This nanobody is modelled against a nucleotidyltransferase domain-containing protein from Eubacteriales. Every structure and every outcome below is computed; none of the binding has been measured.

Target sequence: MHSNKLVGDGKLDPLLEELKNELQKVYGSHLRSIILFGSYARGDYDPESDIDIMVLVDLDDAGQRQFSNALVEKVADIFIKYGVLISVIDSNYKDFNSRASYVPFYKNVIREGVVVYAV
Starting nanobody sequence: QVQLVESGGGSVQAGGSLRLSCAASGQGSSILLLGWFRQAPGKEREGVAALTYSSGRTYYADSVKGRFTVSLDNAKNTVYLQMNSLKPEDTALYYCAALVKLSSSDGGHRLTVYWGQGTQVTVSA

Predicted starting complex, target first:
Amino acid sequence: MHSNKLVGDGKLDPLLEELKNELQKVYGSHLRSIILFGSYARGDYDPESDIDIMVLVDLDDAGQRQFSNALVEKVADIFIKYGVLISVIDSNYKDFNSRASYVPFYKNVIREGVVVYAV
Amino acid sequence: QVQLVESGGGSVQAGGSLRLSCAASGQGSSILLLGWFRQAPGKEREGVAALTYSSGRTYYADSVKGRFTVSLDNAKNTVYLQMNSLKPEDTALYYCAALVKLSSSDGGHRLTVYWGQGTQVTVSA
Repeated sequence: MHSNKLVGDGKLDPLLEELKNELQKVYGSHLRSIILFGSYARGDYDPESDIDIMVLVDLDDAGQRQFSNALVEKVADIFIKYGVLISVIDSNYKDFNSRASYVPFYKNVIREGVVVYAV
Repeated sequence: QVQLVESGGGSVQAGGSLRLSCAASGQGSSILLLGWFRQAPGKEREGVAALTYSSGRTYYADSVKGRFTVSLDNAKNTVYLQMNSLKPEDTALYYCAALVKLSSSDGGHRLTVYWGQGTQVTVSA
């Protein structure tokens, strides 16, 4: 995974940059990573494909719920501005990393993902 | 999983009105947002309007502000798009989309998008 990989011949860059900035406003220091995965990360997307985003935060379940409405509002803002709905998964950073070796979905995110943001 | 059924499309003269409906159904799902997209021939699909379930906040594309209104009937899980002062450039296939929270074993959020089949709106000059 590397953050300098071009996605969609660079056409997603403005959306991904805005997403990065808006999620930093939502989560602040709790934000650990933003990973693009799925068909856009693999390069096999089509016009019907959603943009798949994994958001890793150092928040437990209760903390994630606290930010849930703010996350939805940012997805809605991007929906209106870019005409695109983003499929977002948020997960605990430590839980994701500790299970990535044996949870098939997490292994795929690690294998194919493009890092949009990491700290 | 969520199913979305659009209705209310049709033909109308410029200046006229139409009301679209999007009924959502499904098992074990929490709908967070319902929205409308449209696609005209030869153009990319674009967002038109959306409404969040939690806050009731509404969103509109600049091209439709003041003419279109989105509203929710929470009891029926149905969102409406009232389209007034229609213009030929509003001619498009209109799609409903839902942002849905699915259960996660680790307590996190899994947000995904479901799409309807679309309903045609045609506005003649």

Residues are numbered sequentially along each chain. In the starting pose, the binder's CDR2 lies along a target helix: Arg57 forms salt bridges with target Glu73 and Asp77, while Ser55 and Tyr59 hydrogen-bond to Glu73. Leu32 and Leu33 of CDR1 and Leu99 of CDR3 cover nonpolar helix residues Val72, Ala76 and Val75. Farther along CDR3, Asp106 pairs with target Arg99, Leu111 rests on Leu71 and Val88, and Val113 meets Leu85. This is the first parent sequence. A candidate replaces it only by ranking better.

## Leu99, Ser105 and Leu111

What happens when CDR3 takes L99R, S105L and L111M together? Predicted binding is reduced, and the parent sequence stays. Arg99 keeps Leu99's contact with target Val75, adds Leu85 and hydrogen-bonds to the backbone of Val88. Met111 trades Leu71 and Val88 for Ile89 and keeps only one of two backbone hydrogen bonds. Residue 105 has no steady contact either way. A charged arginine may be a poor fit among nonpolar neighbors, but the three changes can't be separated.

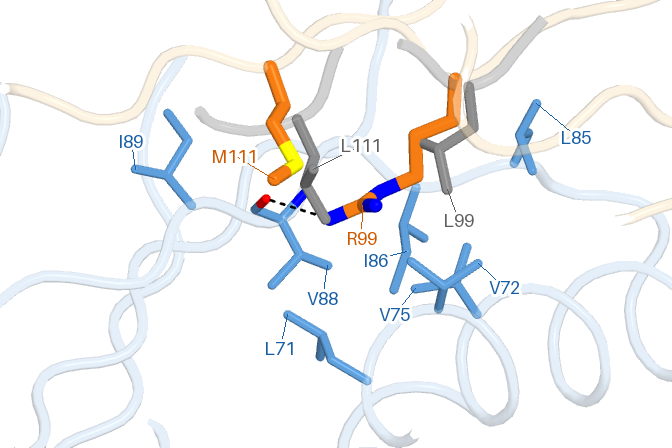
L99R and L111M, with old side chains gray, new ones orange, and target residues including Val75, Leu85 and Val88 blue. In every panel, a dashed line is a polar contact in that particular model; the text follows the consensus of the predictions, so the two can differ.

## Ala50

Can CDR2 carry a negative charge near target Phe79, through A50D? Predicted affinity is lower, so the parent sequence is kept. Ala50 rests on Phe79; Asp50 touches Ile80 instead, and the whole pose shifts. Arg45 loses its salt bridge with Glu48, and Ser55 its hydrogen bond to Glu73. The likely problem is a charged group placed against a nonpolar surface.

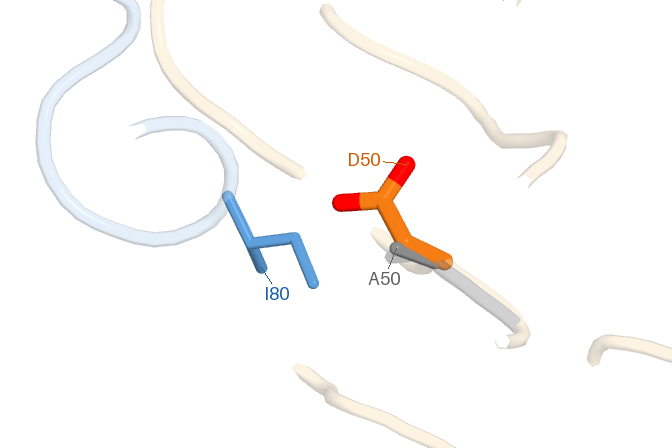
A50D near target Ile80, with the old binder laid onto the new pose.

## Leu33, Ser54 and Ser105

Do L33M in CDR1, S54E in CDR2 and S105A in CDR3 add up to anything? Predicted binding is essentially unchanged, and the parent sequence remains. Met33 keeps Leu33's contact with target Ala76 and reaches Phe79 as well. Residue 54 only grazes Asn69 before and after, and residue 105 touches nothing steadily. Swapping one flexible nonpolar side chain for another probably changes little here.

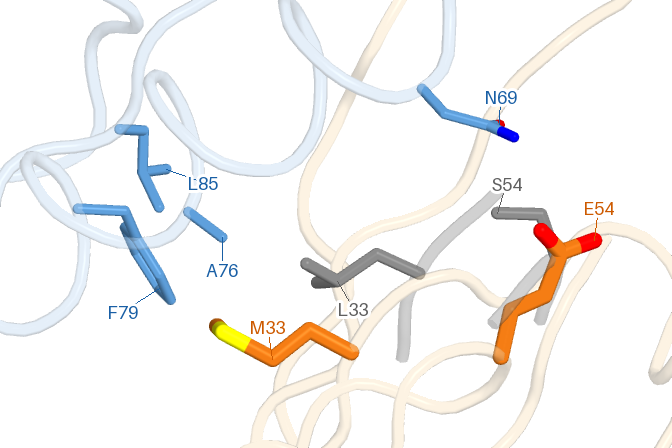
L33M and S54E, with target residues Asn69, Ala76, Phe79 and Leu85.

## His109

Is tyrosine a better CDR3 residue than histidine at this spot, as in H109Y? Neither is favored: predicted affinity stays about the same, and the parent sequence is retained. His109 packs on target Arg65 and Asp90 and makes backbone hydrogen bonds to Asp90. Tyr109 still packs on Asp90 and gains a hydrogen bond to Ser68, but loses those backbone bonds. Arg45 also loses its salt bridge with Glu48. The gains and losses may roughly cancel.

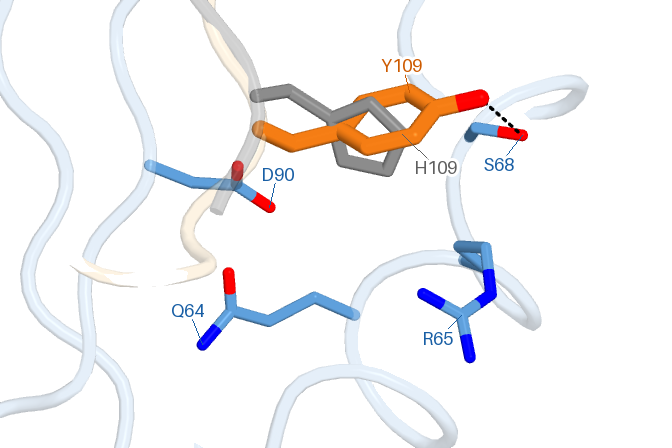
H109Y beside target residues Gln64, Arg65, Ser68 and Asp90.

## Leu33 again

Would an aromatic ring serve CDR1 better, through L33F? The prediction shows no real difference, so the parent sequence stands. Phe33 keeps target Ala76 and adds Phe79 and Leu85. Meanwhile, Ser55 loses its hydrogen bond to Glu73 and Arg57 its salt bridge with Asp77. The extra nonpolar contact may be paid for by those polar losses.

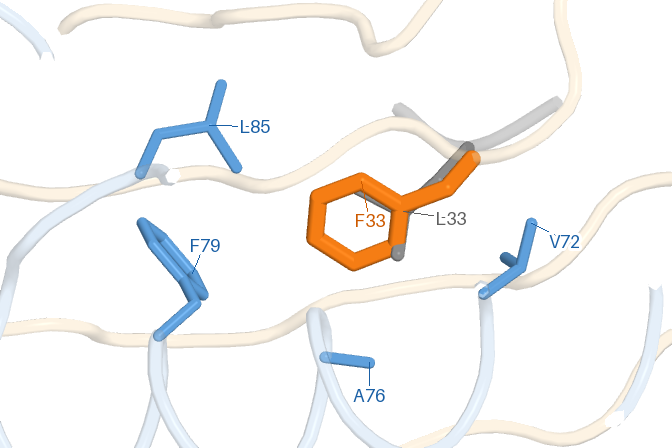
L33F against target residues Val72, Ala76, Phe79 and Leu85.

## Arg57, His109 and Leu111

What if R57S removes a charge from CDR2 while H109W and L111F enlarge CDR3? Predicted binding is again about level, and the parent sequence is unchanged. Ser57 gives up the salt bridges with target Glu73 and Asp77. Trp109 packs on Ser68 and Val72, Phe111 moves to Val75 and Ile86, and the pose shifts. New aromatic contact may offset the lost charge pairing, though the combination hides each share.

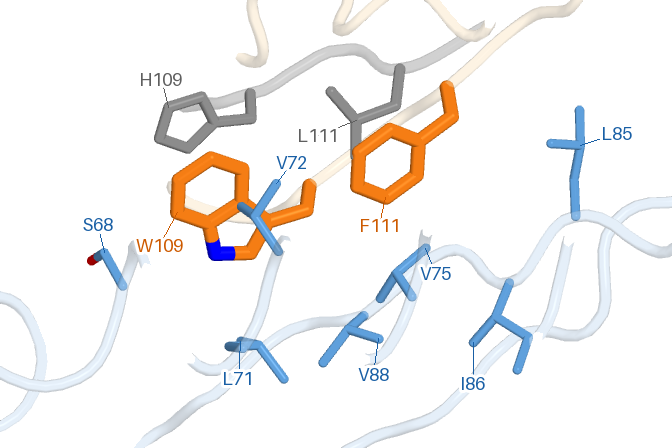
H109W and L111F near target residues including Ser68, Val72, Val75 and Ile86, with the old binder laid onto the new pose.

## Val113

Does one extra carbon near the end of CDR3 matter, as in V113I? Yes: predicted affinity is higher, and this candidate becomes the parent sequence. Val113 touches only target Leu85, whereas Ile113 also reaches Asp50, Ile86 and Ser87. Some contacts disappear elsewhere, including Leu33 on Ala76 and Leu99 on Val75. Because this change stands alone, the gain belongs to it, plausibly because the larger side chain fills more of a nonpolar site.

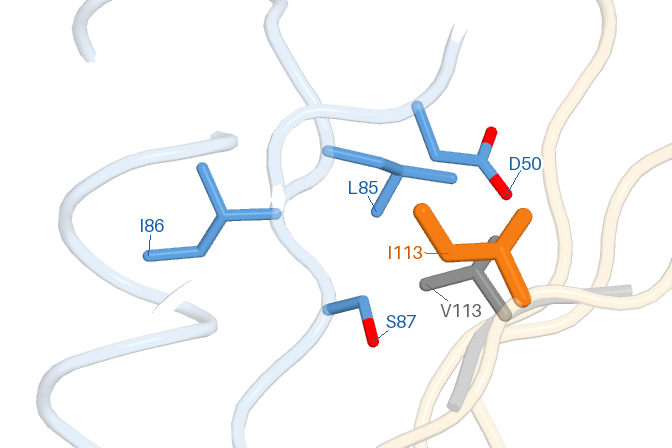
V113I with target residues Asp50, Leu85, Ile86 and Ser87.

## Ser54, Tyr59 and Leu99

How does the new parent sequence respond to S54A, Y59E and L99Q? The trio is expected to hurt, and the parent sequence is kept. Ala54 loses Ser54's hydrogen bond to target Glu73. Glu59 gives up Tyr59's contacts with Phe79 and Gly83 and sits close to Asp77, which carries the same charge. Gln99 keeps Leu85 and hydrogen-bonds to the backbone of Ile86. Repulsion at residue 59 is a likely contributor, but not an isolated one.

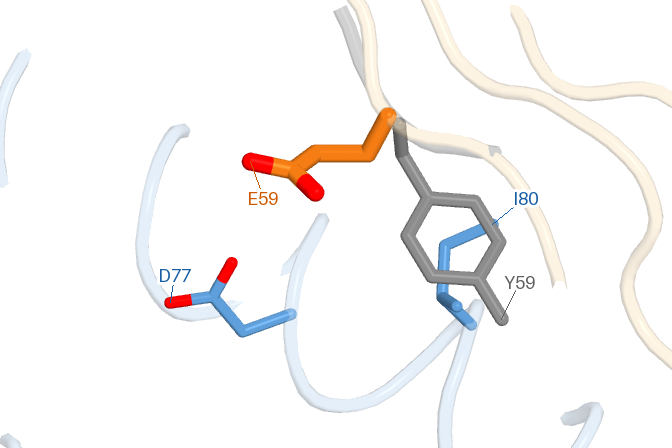
Y59E near target Asp77 and Ile80, with the old binder laid onto the new pose.

## Ser54, Gly108 and Leu111

Can S54P, G108P and L111G reshape the loops usefully? Predicted binding is improved, and all three changes carry forward. Pro54 loses Ser54's hydrogen bond to target Glu73. Pro108 replaces a backbone hydrogen bond to Gln64 with packing on Val103, Phe105 and Tyr106. Gly111 drops Leu111's contacts with Val72, Val75 and Val88 but keeps its backbone bond to Ser87. The pose shifts, and Leu33 now covers Val72, Val75 and Ala76. That resettling may matter, but no single change can claim the gain.

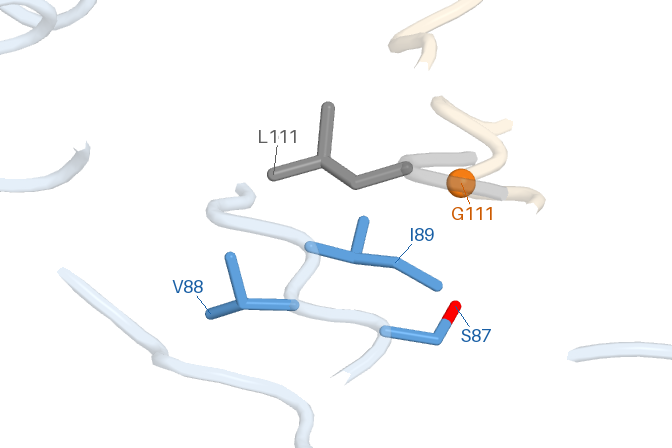
L111G near target residues Ser87, Val88 and Ile89, with the old binder laid onto the new pose.

## Pro108

Is proline needed at this CDR3 position, or will P108A do? Alanine does better: predicted affinity rises, and the parent sequence now carries Ala108. Yet Ala108 touches only target Tyr106, where Pro108 also met Val103 and Phe105. Elsewhere, Tyr59 gains packing on Glu73, and Asp106 a backbone hydrogen bond to Arg99. The contacts at residue 108 itself don't explain the gain.

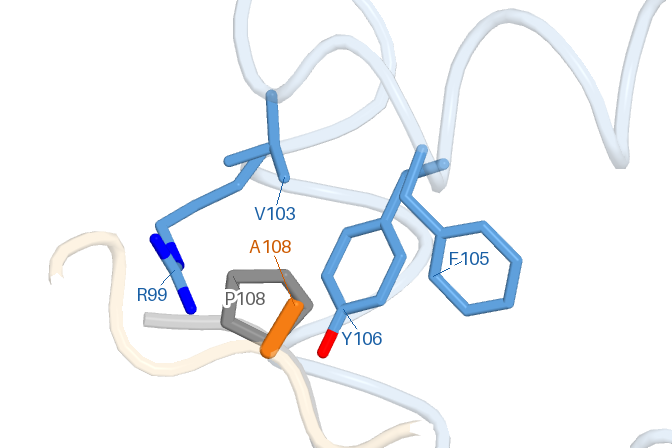
P108A beside target residues Arg99, Val103, Phe105 and Tyr106.

## Ser104, His109 and Ile113

What do S104L, H109Y and I113F bring to CDR3 as a set? The set is expected to help, and it becomes the parent sequence. Leu104 packs on target Phe105, where Ser104 had no steady contact. Tyr109, like His109, makes only light contact. Phe113 trades Asp50 for Val75 and Ile86, keeps Leu85, and adds a backbone hydrogen bond to Ser87. Arg110 gains a salt bridge with Asp52. Larger nonpolar side chains probably suit this surface, though the credit is shared.

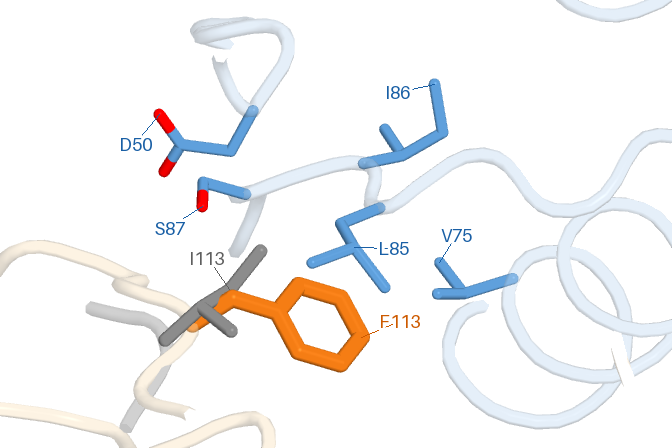
I113F with target residues Asp50, Val75, Leu85, Ile86 and Ser87.

## Lys101, Gly111 and Phe113

What follows from K101R, with G111L and F113I restoring earlier residues? Predicted affinity is far lower, so the parent sequence holds. Arg101 loses Lys101's packing on target Ile89. Leu111 regains Leu71, Val88 and backbone hydrogen bonds, while Ile113 gives up Val75, Ile86 and its bond to Ser87. Losing the aromatic ring at residue 113 may weigh heavily; the recovered contacts at residue 111 don't compensate.

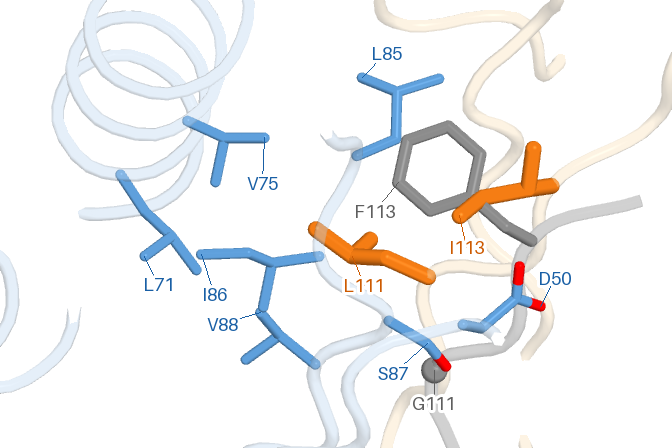
G111L and F113I near target residues including Leu71, Val75, Leu85 and Val88.

## Ala97, Asp106 and Phe113

Can aliphatic side chains replace what CDR3 has, through A97L, D106I and F113L? Predicted binding is greatly reduced, and the parent sequence stays. Leu97 packs on target Phe79. Ile106 loses Asp106's backbone hydrogen bond to Arg99 and its packing on Val103. Leu113 keeps Leu85 but loses Val75 and Ile86. Arg57 regains its salt bridge with Asp77, to little avail. Removing a negative charge near Arg99 may be costly, but three changes are mixed here.

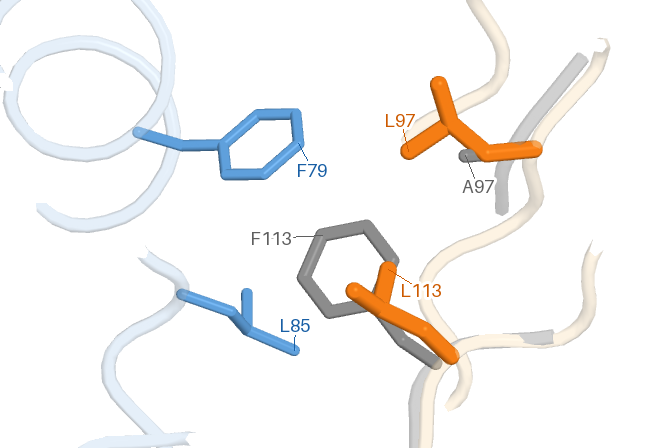
A97L and F113L near target Phe79 and Leu85, with the old binder laid onto the new pose.

## Arg57, Leu99 and Phe113

Could L99F make up for F113G, with R57K alongside? Apparently not: predicted affinity is lower, and the parent sequence is kept. Lys57 preserves the salt bridge with target Glu73. Phe99 adds Val75 and Leu85 to Leu99's contact with Ser87. Gly113 has no side chain to cover Val75, Leu85 and Ile86, leaving only a backbone hydrogen bond to Asp50. That lost bulk is a plausible cause, though not a proven one.

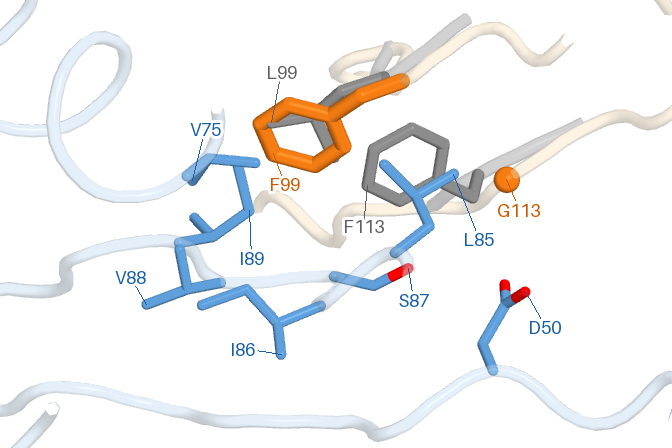
L99F and F113G near target residues including Asp50, Val75, Leu85 and Ser87.

## Tyr59, Lys101 and Gly111

Does a positive charge in CDR2 pay off when Y59R joins K101Y and G111L? The candidate ranks far worse in prediction, leaving the parent sequence in place. Arg59 keeps Tyr59's packing and gains salt bridges with target Glu73 and Asp77. Tyr101 swaps Ile89 for Ser68, Leu111 packs on Leu71 and Val72, and Leu33 loses Val72 and Val75. Good charge pairing at one residue evidently doesn't rescue the whole, and the contacts don't show which change does the damage.

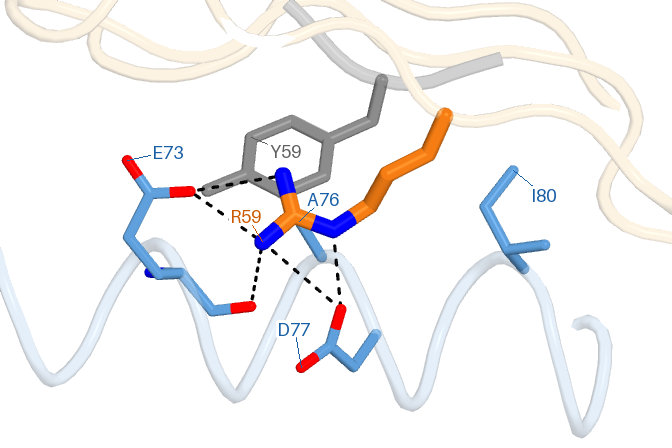
Y59R among target residues Glu73, Ala76, Asp77 and Ile80.

## Asp106

Would a ring in place of a charge, D106F, suit CDR3? This single change is expected to hurt badly, so the parent sequence remains. Asp106 makes a backbone hydrogen bond to target Arg99 and packs on Val103; Phe106 packs on Phe105 instead. Contacts from Thr52, Leu99 and Lys101 also vanish. Losing a negative charge near Arg99 is the likeliest reason.

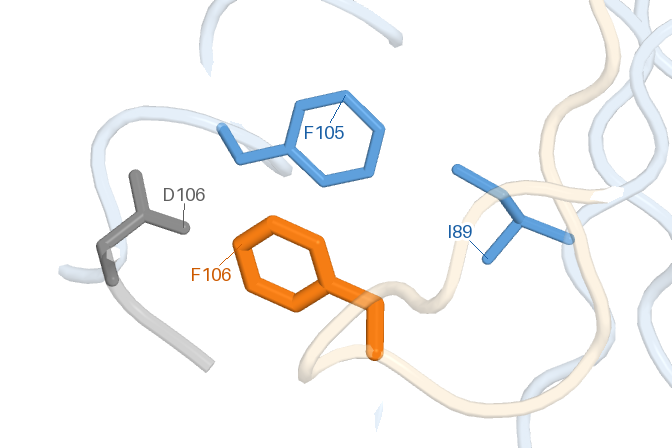
D106F near target Ile89 and Phe105, with the old binder laid onto the new pose.

## Ala50, Arg110 and Gly111

Is there room for A50W and G111Y, with R110V between the CDR3 neighbors? Predicted binding is sharply reduced, and the parent sequence stands. None of the three new side chains can be placed reliably. What is lost is clearer: Ala50's contact with target Phe79, and Arg110's salt bridge with Asp52. Crowding by the two large rings is possible, but the model can't settle it.

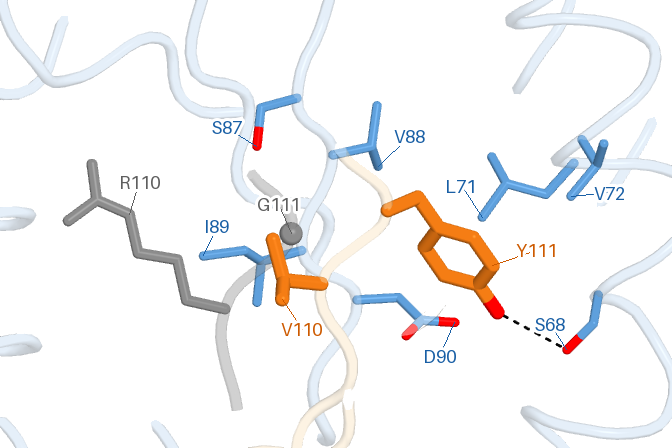
R110V and G111Y near target residues including Val72, Ser87, Val88 and Asp90.

## The best design

The overall best is the parent sequence built by S104L, H109Y and I113F. Relative to the start it carries S54P, S104L, G108A, H109Y, L111G and V113F, and its predicted affinity is far higher.

Best nanobody sequence: QVQLVESGGGSVQAGGSLRLSCAASGQGSSILLLGWFRQAPGKEREGVAALTYPSGRTYYADSVKGRFTVSLDNAKNTVYLQMNSLKPEDTALYYCAALVKLSLSDGAYRGTFYWGQGTQVTVSA

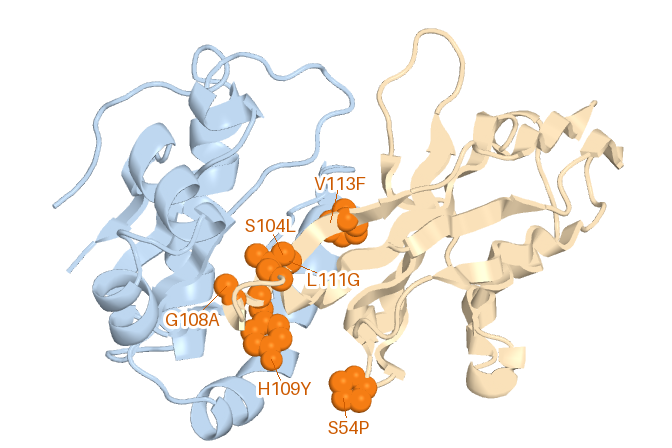
The whole final complex, target pale blue and binder pale orange, with side chains that differ from the start as orange spheres.

## What this target wants from a binder

The predictions favor a large nonpolar side chain at binder residue 113, facing target Val75, Leu85 and Ile86. Isoleucine beats valine on its own; phenylalanine ranks higher still, but alongside other changes. Residue 106 favors aspartate near Arg99, since phenylalanine alone is costly. Residue 108 favors alanine over proline.

Other lessons are less certain because changes came together. Glycine at residue 111 appears in the best design, and larger replacements there accompany steep losses. Leucine at residue 104 offers contact with Phe105, and Arg110 pairs with Asp52. Along the helix, Leu33 covers nonpolar residues, and methionine or phenylalanine does about as well. Tyr59 looks worth keeping, as glutamate and arginine both appear in weaker candidates. Arg57 pairs with Glu73, yet an earlier candidate without that charge holds level.

The predictions advise against a negative charge at residue 50, where small, nonpolar alanine meets Phe79. They also caution against judging a change by its new contacts alone: several candidates gain contacts and still rank lower.